# Tuning an antibody against a 10 kDa chaperonin

The target is the 10 kDa chaperonin from Actinomycetes, possibly a single domain of it.

Target sequence: MARSEITAQPTSARDGLELSFESANADGNSVANTGQQVTVVRSSASSDRLVTQVTGGVVRGLALNDPDVTVPAGSTVVLGPWPTIYNQDDGTVHLDYDDETSLEVAVIEVG

Starting antibody Fv, with heavy (HC) and light (LC) chains each numbered sequentially: VH: QVQLKQSGPGLVQPSQSLSITCTVSGFSLSDQRVHWVRQSPGKGLEWLGVILPRGRVKYNTPFTSRLSINKDNSKSQVFFKMNSLQSNDTAIYYCARLTLNRDESESYWGQGTLVTVSA VL: DILLTQSPVILSVSPGERVSFSCRASQSVDDYLHWYQQRTNGSPRLLIKYASELVSGIPSRFSGSGSGTDFTLSINSVESEDIADYYCQQKHDGIITFGAGTKLELK

Structure prediction before any mutation:
């Protein structure tokens, strides 16, 4: 069982971006992080959800904290951009959910 | 290969605490959540709670006051403790990895721990 | 909590017959409904996920259908190894509940 990779969607000044969402994965999601991306989390849930950015970084022998973001019921929240110090060793950021049901996720490359 | 192996007692006297250790292999507790479920003749399968990769726990409401789930990632162990057992707590207790995704889904269950609370 | 009501309590059939198991939810669970098999002295085994998706390694004689509140598990030709208890399970909003089960036995 593995995280699902989300491919970032580039913006276009001329055509815009018709944003494409995919269901949040129960084992979490990953996305290659350039430091110039935002993640959109859209909820159709009746209760709040918690999204955690799981850090892989260790600074001077200490693990970085994993920031949590609340996605209120029925809302859409934009996360990031995250500095690349949050990247796992493979250059991705990891997203974990306390409850993935009724969540959809999209990643936008801004740059 | 994914395995969950349970320990803990077979007989418990009323008002005592139940402790079960679930030792996992084939996956990391820092990556996967572990659920606890019990099964009894009177109530069937009953979800008790879950511990998430980062240590957050959620308990089924009736058990909130007497259930504690903890883990040690480095030992690959999940610890289940329930206090104040009564006869209606007699059941088979399972730890389980219940991760369901639309593209890939698996369920792995421990062998179960039969707990009998004597009258 | 979402109540899952399974019927009938017991199904008695002959080998080769088609059987259906019913699960009704007290409120919509969309397609977040899953089916498990449990043989005597065994742990539950996942058969069907998301109402209708057959899990890898499960025989094709098993199928699932339904959405919302009414769900069905079917075996199109029962074999002796299918003698077991069958449970539906939901996780719609972070809360897991199970039905009381249906026992399948051979005549």
């Amino acid at each position: 069982m593995a995280r699902s990779e989300i491919t970032a969607q580039p913006t276009s000044a001329r055509d815009g971006l018709e944003l494409s969402f995919e269901s949040a994965n129960a084992d979490g999601n990953s996305v290659a992080n350039t430091g110039q991306q935002v993640t959109v989390v859209r909820s159709s849930a009746s209760s709040d959800r918690l999204v955690t950015q799981v850090t892989g970084g260790v600074v001077r022998g200490l693990a970085l904290n994993d920031p949590d973001v609340t996605v209120p019921a029925g809302s859409t929240v934009v996360l990031g951009p995250w500095p690349t110090i949050y990247n796992q060793d493979d250059g991705t950021v990891h997203l974990d959910y306390d409850d993935e049901t009724s969540l959809e996720v999209a990643v936008i490359e801004v740059g | 290969q994914v395995q969950l192996k349970q320990s803990g007692p077979g007989l418990v006297q009323p008002s005592q605490s139940l402790s079960i250790t679930c030792t996992v292999s084939g996956f990391s507790l820092s990556d996967q959540r572990v659920h606890w479920v019990r099964q009894s003749p009177g109530k069937g399968l009953e979800w008790l709670g879950v511990i998430l990769p980062r240590g957050r726990v959620k308990y089924n409401t009736p058990f909130t006051s007497r259930l504690s789930i903890n883990k040690d990632n480095s030992k690959s162990q999940v610890f289940f403790k329930m206090n104040s057992l009564q006869s209606n707590d007699t059941a088979i207790y399972y730890c389980a990895r219940l991760t369901l995704n639309r593209d890939e889904s698996e369920s792995y269950w421990g062998q179960g721990t039969l707990v009998t609370v004597s009258a | 909590d979402i109540l899952l009501t399974q019927s009938p309590v017991i199904l008695s059939v002959s080998p080769g017959e088609r059987v259906s198991f019913s699960c009704r939810a007290s409120q919509s669970v969309d397609d977040y409904l899953h089916w498990y098999q449990q043989r005597t002295n065994g742990s539950p085994r996942l058969l069907i996920k998301y109402a209708s998706e057959l899990v890898s390694g499960i025989p094709s004689r098993f199928s699932g259908s339904g959405s919302g509140t009414d769900f069905t598990l079917s075996i199109n030709s029962v074999e002796s190894e299918d003698i077991a208890d069958y449970y539906c399970q939901q996780k719609h909003d972070g809360i897991i509940t199970f039905g009381a089960g249906t026992k399948l036995e051979l005549k």

All structures and effects here come from computational prediction, and none has been confirmed by experiment.

## Mutant 1: LC H92T

What happens when threonine replaces a histidine in CDR-L3?

Prediction: The calculation is indifferent, and the starting design remains the current lead. LC His92 hydrogen-bonds to target Thr101 through its backbone, whereas threonine only grazes target Asp99. Nearby, LC Asp93 trades a bond to target Ser46 for one to target Asp99, which may compensate.

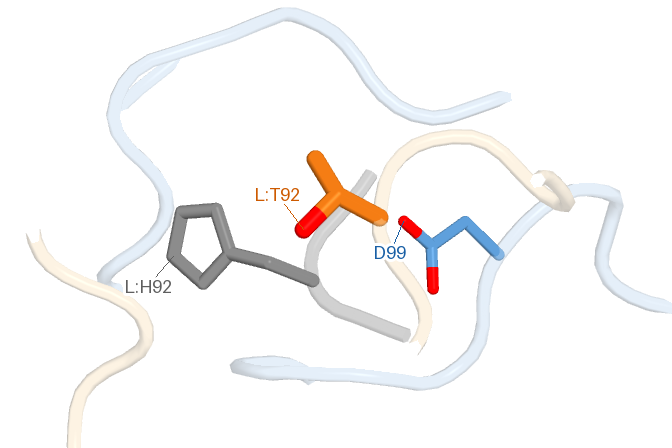
LC H92T near target Asp99, with the old binder laid onto the new pose, the old side chain in gray, the new in orange and target residues in blue. Only one of the repeated predictions is pictured each time, with dashes for its possible hydrogen bonds; the discussion ignores those that don't recur across predictions.

## Mutant 2: HC S107V

How does valine compare with serine late in CDR-H3?

Prediction: This is a predicted gain, and the mutant becomes the current lead. Neither residue makes lasting contact with the target, so any benefit is probably indirect, perhaps through loop shape. LC Lys91 now rests against target Thr101, and LC Asp93 exchanges its bond to target Ser46 for a backbone bond to target Asp99.

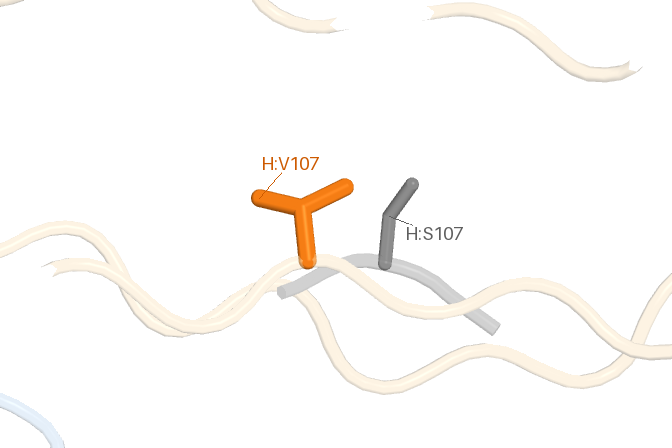
HC S107V, with no target residue near enough to draw.

## Mutant 3: HC R97L and LC G94F

What does a hydrophobic residue in each CDR3 do?

Prediction: Affinity is expected to stay level, so neither mutation is kept. HC Leu97 gives up arginine's salt bridge to target Asp27 and lies against target Met1. LC Phe94 keeps glycine's backbone bond to target Asp99 and adds side-chain contact there. The new packing may simply offset the lost polar interactions.

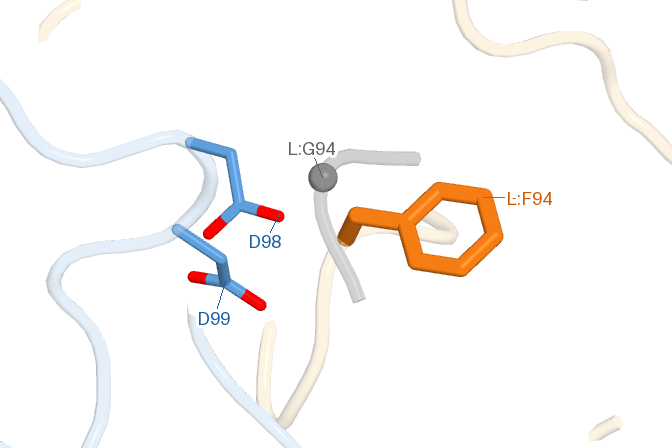
LC G94F beside target Asp98 and Asp99.

## Mutant 4: LC D93N

Does removing a negative charge from CDR-L3 matter?

Prediction: The change is neutral in the calculation and is not kept. LC Asp93 forms a salt bridge with target Arg49 but sits near the like charge of target Asp99. Asparagine hydrogen-bonds to Arg49 instead and retains the bonds to target Ser47 and Asp99. Losing an attraction and a repulsion together plausibly evens out.

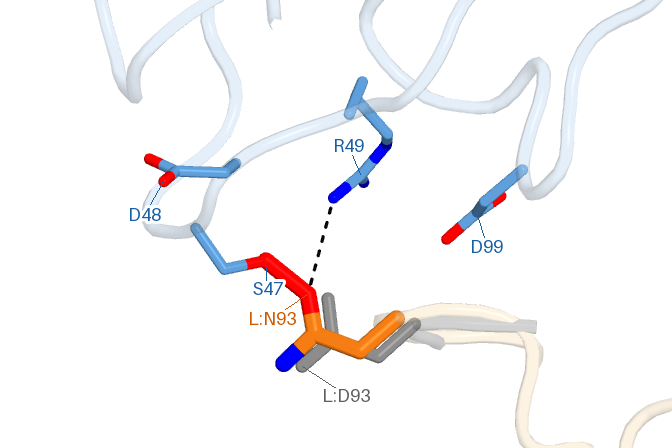
LC D93N among target Ser47, Asp48, Arg49 and Asp99.

## Mutant 5: LC Y32D

How does aspartate fare in place of a CDR-L1 tyrosine?

Prediction: It is disfavored by the calculation, and the current lead stands. LC Tyr32 lies against target Thr101 and Ser102 and hydrogen-bonds to the latter's backbone. The mutant cannot be placed reliably, so the reason is an inference: aspartate lacks the ring's reach and brings negative charge toward an acidic loop.

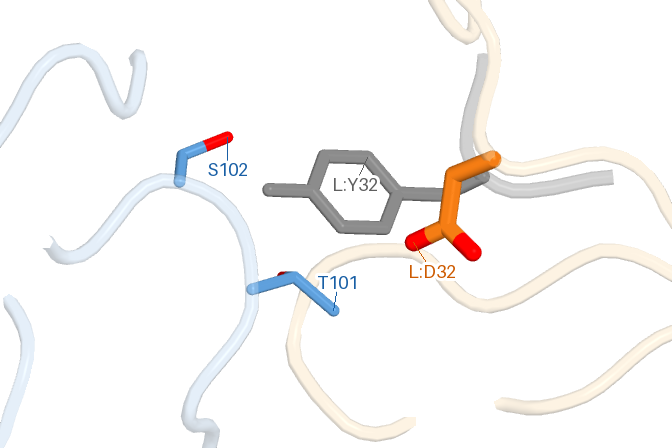
LC Y32D beside target Thr101 and Ser102.

## Mutant 6: HC P53Q and R54Q

What follows from two adjacent glutamines in CDR-H2?

Prediction: The pair is expected to enhance affinity and joins the current lead. Where HC Pro53 had no stable contact, glutamine bonds to the backbone of target Asp27 and touches target Asp96. HC position 54 leaves target Val54 and its salt bridge with target Asp66, settling against target Thr52 and Asp96.

CDR-H1 also engages target Arg3, through the HC Ser30 backbone and a salt bridge from HC Asp31. These contacts may outweigh the lost bridge, though neither mutation can be credited alone.

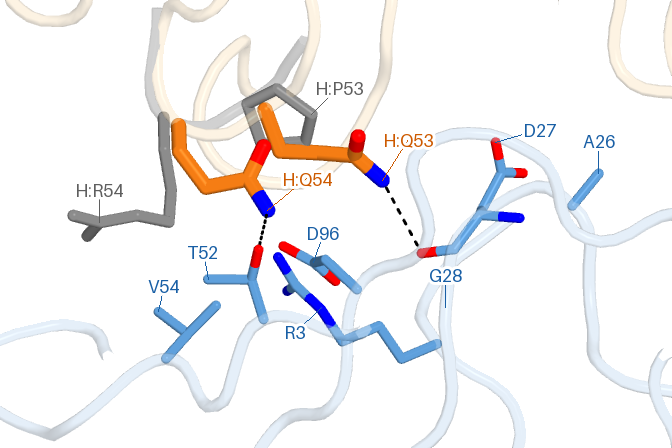
HC P53Q and R54Q with target residues including Asp27, Thr52, Val54 and Asp96.

## Mutant 7: HC N101V and LC G94Y

What if CDR-H3 takes a valine and CDR-L3 a tyrosine?

Prediction: A large predicted loss rules out the pair. In the current lead, HC Asn101 nestles against target Asn25 and Ala26 and bonds to the Ala26 backbone, which a valine side chain cannot do. The mutant has no trustworthy pose. Since LC position 94 accepted phenylalanine earlier, suspicion leans toward the valine, without proof.

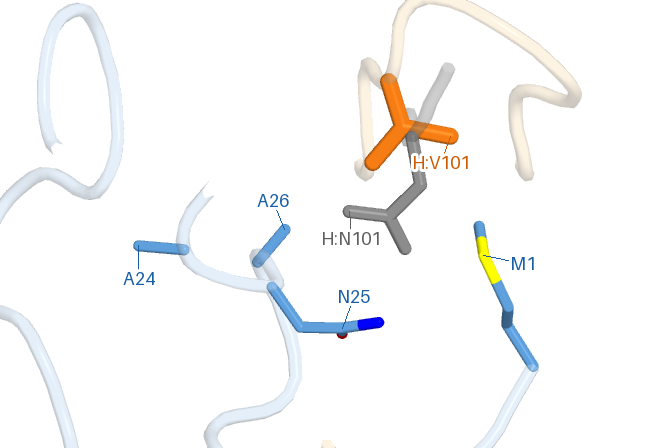
HC N101V near target Met1, Ala24, Asn25 and Ala26.

## Mutant 8: HC R33E and LC Y32T

How does a charge reversal in CDR-H1 combine with threonine in CDR-L1?

Prediction: The combination is strongly disfavored and is dropped. HC Arg33 bonds to the backbones of target Ala26 and Tyr97 and forms a salt bridge with target Glu100. Glutamate would probably repel that acid, while threonine removes the LC Tyr32 ring. With no dependable pose, the two effects cannot be separated.

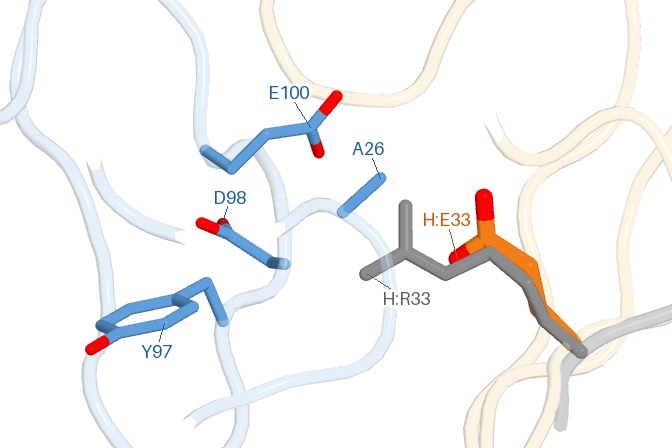
HC R33E near target Ala26, Tyr97, Asp98 and Glu100, with the mutant laid onto the earlier design's pose.

## Mutant 9: HC D31H and R56L

What comes of replacing charged residues in CDR-H1 and CDR-H2?

Prediction: Affinity is expected to fall, and the current lead is retained. HC His31 manages a hydrogen bond to target Arg3 where aspartate made a salt bridge. HC Leu56 loses arginine's bridge to target Asp68 and finds no lasting partner. Either missing charge pair could explain the decline.

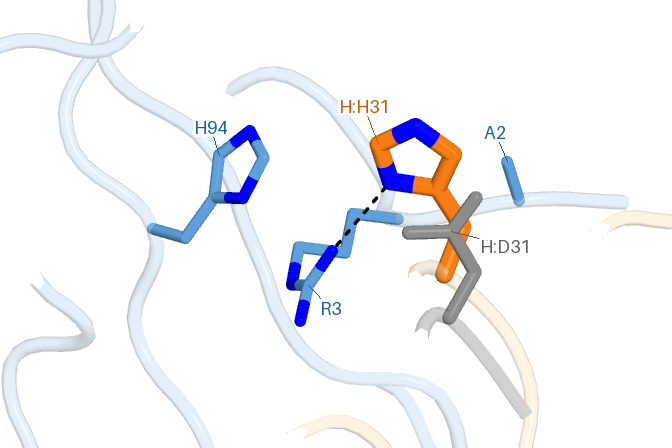
HC D31H near target Ala2, Arg3 and His94.

## Mutant 10: HC S30N

Does asparagine differ from serine at this CDR-H1 position?

Prediction: There is essentially no computed change, so serine stays. Both residues bond to target Arg3 through their own backbone, which probably makes the side chain less important.

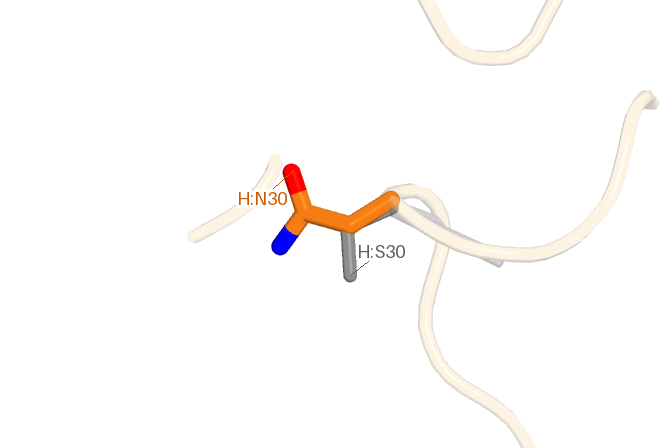
HC S30N, shown without target residues because none is close enough to draw.

## Mutant 11: HC D31Y

What does an aromatic ring do at the next CDR-H1 position?

Prediction: The result is a predicted loss, and aspartate stays. HC Tyr31 only brushes target Arg3 and Asp27. The salt bridge to Arg3 disappears, as does the neighboring bond from HC Ser30. This single mutation supports the idea that Arg3 prefers an acidic partner.

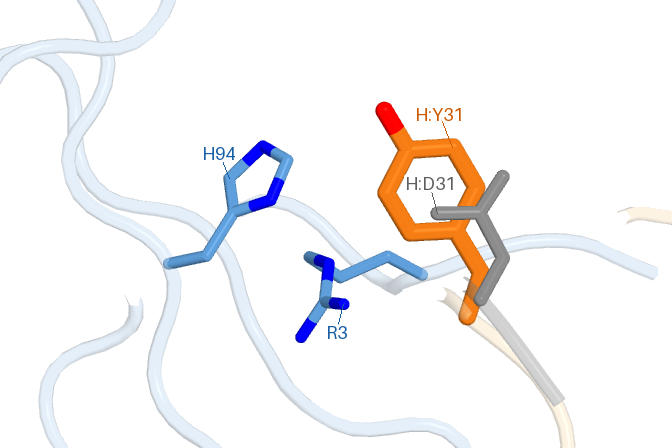
HC D31Y near target Arg3 and His94.

## Mutant 12: HC R97F and R102S

What happens when CDR-H3 gives up two arginines?

Prediction: The mutations are expected to reduce affinity sharply and are discarded. In the current lead, HC Arg97 only skims target Met1 and Asp27, and HC Arg102 only skims target Ser23. Such light contacts do not explain why the model can no longer place the antibody with confidence. Loop shape or overall charge may be involved.

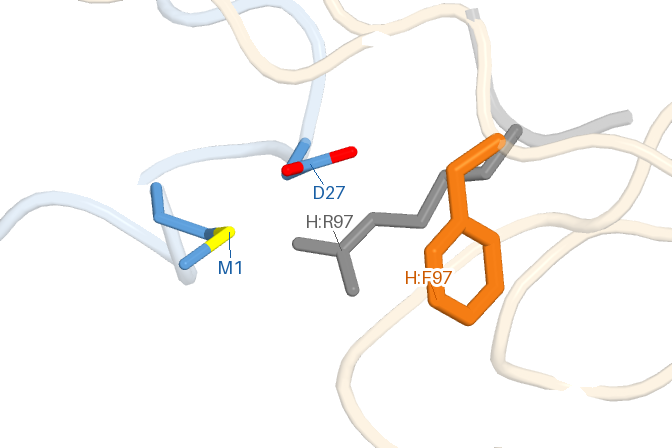
HC R97F near target Met1 and Asp27.

## Mutant 13: HC N101Y and E104Y

How do two tyrosines fare in CDR-H3?

Prediction: The calculation strongly disfavors them, leaving the current lead unchanged. No reliable pose emerges. HC Glu104 has only marginal contact with target Met1, whereas HC Asn101 fits against target Asn25 and Ala26, where a ring might be too bulky. Both mutants replacing Asn101 do badly, but each carries a second mutation.

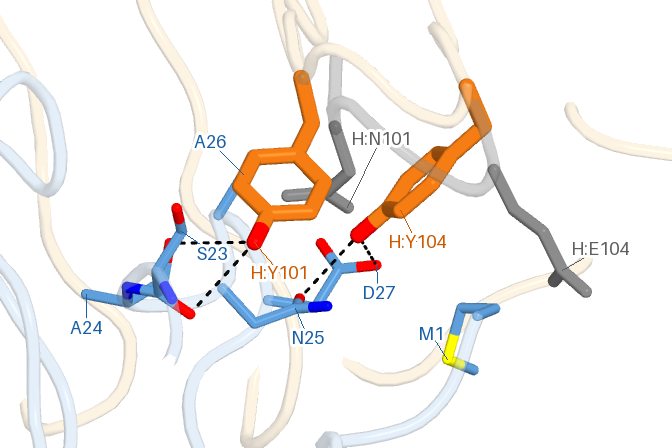
HC N101Y and E104Y near target Met1 and Ser23 through Asp27.

## Mutant 14: HC T99S

Does a single methyl group in CDR-H3 matter?

Prediction: Its removal is favored by the calculation, and serine enters the current lead. HC Ser99 preserves threonine's hydrogen bond to target Asp27 without pressing against that residue. Elsewhere, LC Lys91 regains contact with target Thr101, and HC Gln32 loses a bond to Asp27. The smaller side chain may let the loops seat more comfortably.

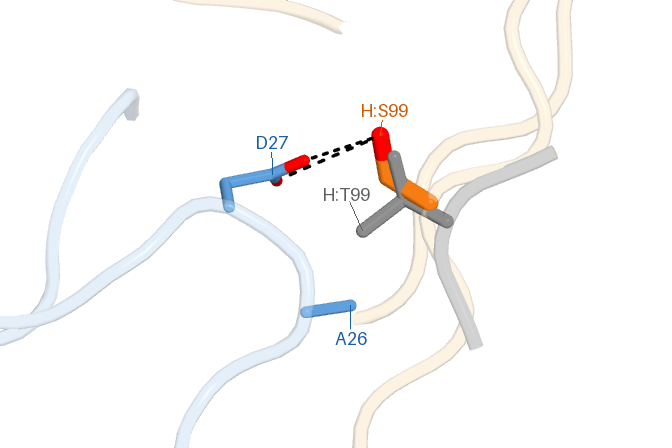
HC T99S beside target Ala26 and Asp27.

## Mutant 15: HC R33Y and LC K91R

What if CDR-H1 loses an arginine while CDR-L3 receives one?

Prediction: This is a large predicted loss, and neither mutation is kept. HC Tyr33 still bonds to the backbone of target Tyr97 but loses target Ala26 and Glu100. LC Arg91 bridges target Asp99 as well as Glu100, while giving up lysine's contact with target Thr101. An extra salt bridge is evidently no guarantee, though either mutation could be responsible.

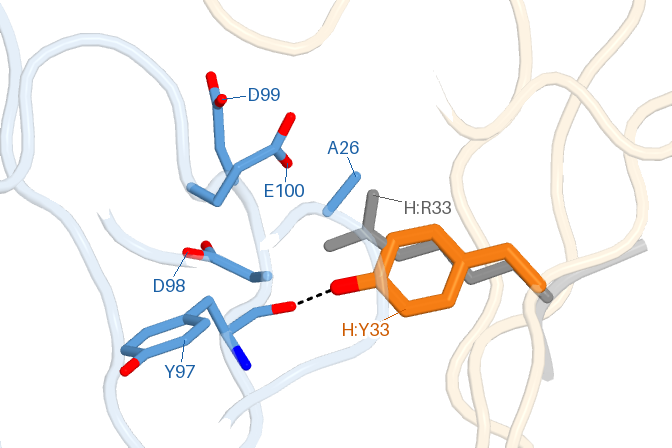
HC R33Y near target Ala26 and Tyr97 through Glu100.

## Mutant 16: HC S30K and LC D93Y

How does lysine in CDR-H1 pair with tyrosine in CDR-L3?

Prediction: The pair is expected to reduce affinity and is set aside. HC Lys30 preserves the backbone bond to target Arg3. LC Tyr93 leans on target Ser46 but abandons aspartate's bonds to target Ser47, Arg49 and Asp99. Asparagine kept those partners and was tolerated, so the lost polar network is the likelier cause.

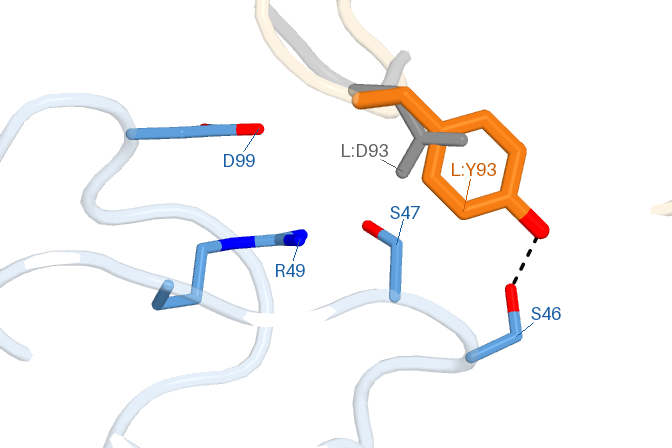
LC D93Y among target Ser46, Ser47, Arg49 and Asp99.

## Mutant 17: HC Q32Y and R33K

What do tyrosine and lysine do side by side in CDR-H1?

Prediction: They bring a predicted gain, and both enter the current lead. HC Tyr32 keeps glutamine's contact with target Asp27 and also reaches target Ala2, touching it and bonding to its backbone. HC Lys33 loses the bridge to target Glu100 but retains the bonds to target Ala26 and Tyr97. Those backbone bonds may matter more than the bridge, although neither mutation is tested alone.

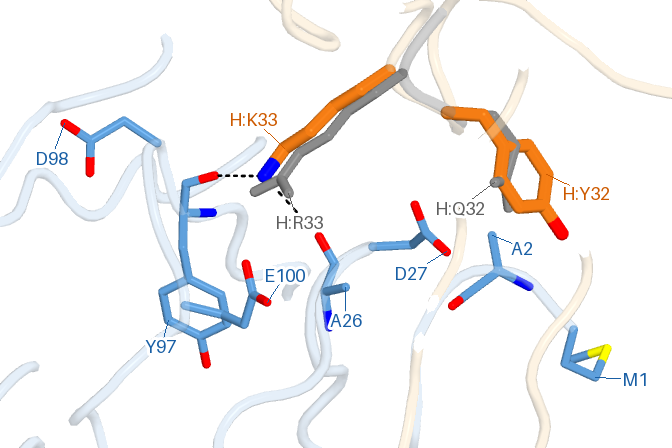
HC Q32Y and R33K with target residues including Ala2, Ala26, Asp27, Tyr97 and Glu100.

## Mutant 18: HC Y32N and R56K

How do asparagine in CDR-H1 and lysine in CDR-H2 perform together?

Prediction: They are disfavored, so the current lead holds. HC Asn32 makes only faint contact with target Ala2 and Asp27. HC Lys56 keeps the salt bridge to target Asp68 but lacks arginine's contact with target Leu50 and hydrogen bond to target Thr52. New bridges elsewhere do not compensate, suggesting that fit matters alongside charge.

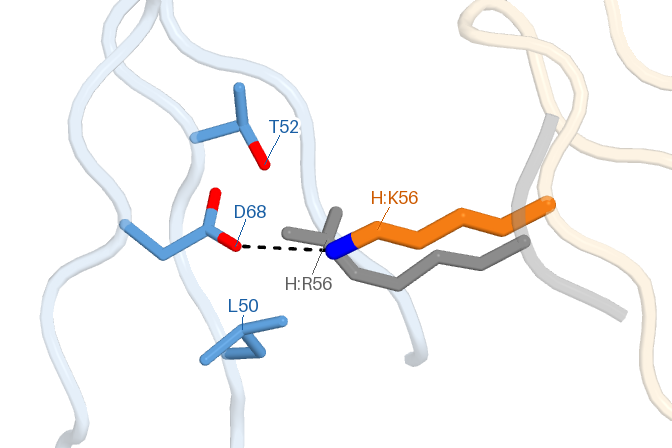
HC R56K near target Leu50, Thr52 and Asp68.

## The resulting design

The best design overall is mutant 17, carrying HC Q32Y, R33K, P53Q, R54Q, T99S and S107V with an unchanged LC. It is predicted to bind far better than the start, with a confidently modelled interface.

Final sequence: VH: QVQLKQSGPGLVQPSQSLSITCTVSGFSLSDYKVHWVRQSPGKGLEWLGVILQQGRVKYNTPFTSRLSINKDNSKSQVFFKMNSLQSNDTAIYYCARLSLNRDESEVYWGQGTLVTVSA VL: DILLTQSPVILSVSPGERVSFSCRASQSVDDYLHWYQQRTNGSPRLLIKYASELVSGIPSRFSGSGSGTDFTLSINSVESEDIADYYCQQKHDGIITFGAGTKLELK

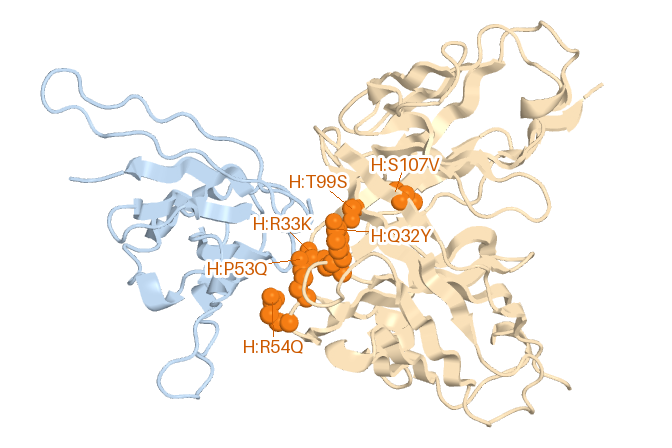
The final complex, with the target in pale blue, the binder in pale orange and side chains that differ from the start as orange spheres.

## What this target wants

Near the target's N-terminus, the predictions favor an acid at HC 31 for Arg3 and tyrosine at HC 32 for Ala2 and Asp27. Around target Asn25 to Asp27, they favor compact polar residues, HC Ser99 and Asn101, plus a long basic side chain at HC 33 that reaches the Ala26 and Tyr97 backbones. Along the target's strands, they favor HC Gln53 and Gln54 together at Asp96, and HC Arg56 spanning Leu50, Thr52 and Asp68. HC Val107 helps without direct contact.

On the LC, the favored arrangement is Tyr32 against target Thr101 and Ser102, Lys91 at target Glu100, and aspartate or asparagine at 93 for target Ser47 and Arg49.

The calculations argue against tyrosine at HC 31 and aspartate at LC 32. Less directly, because the mutations come in pairs, they discourage glutamate or tyrosine at HC 33, replacing HC Arg56 or Asn101, removing the HC 97 and 102 arginines together, and a ring at LC 93. Overall, they favor well-fitted polar side chains that reach the target's backbone over simply adding bulk or salt bridges.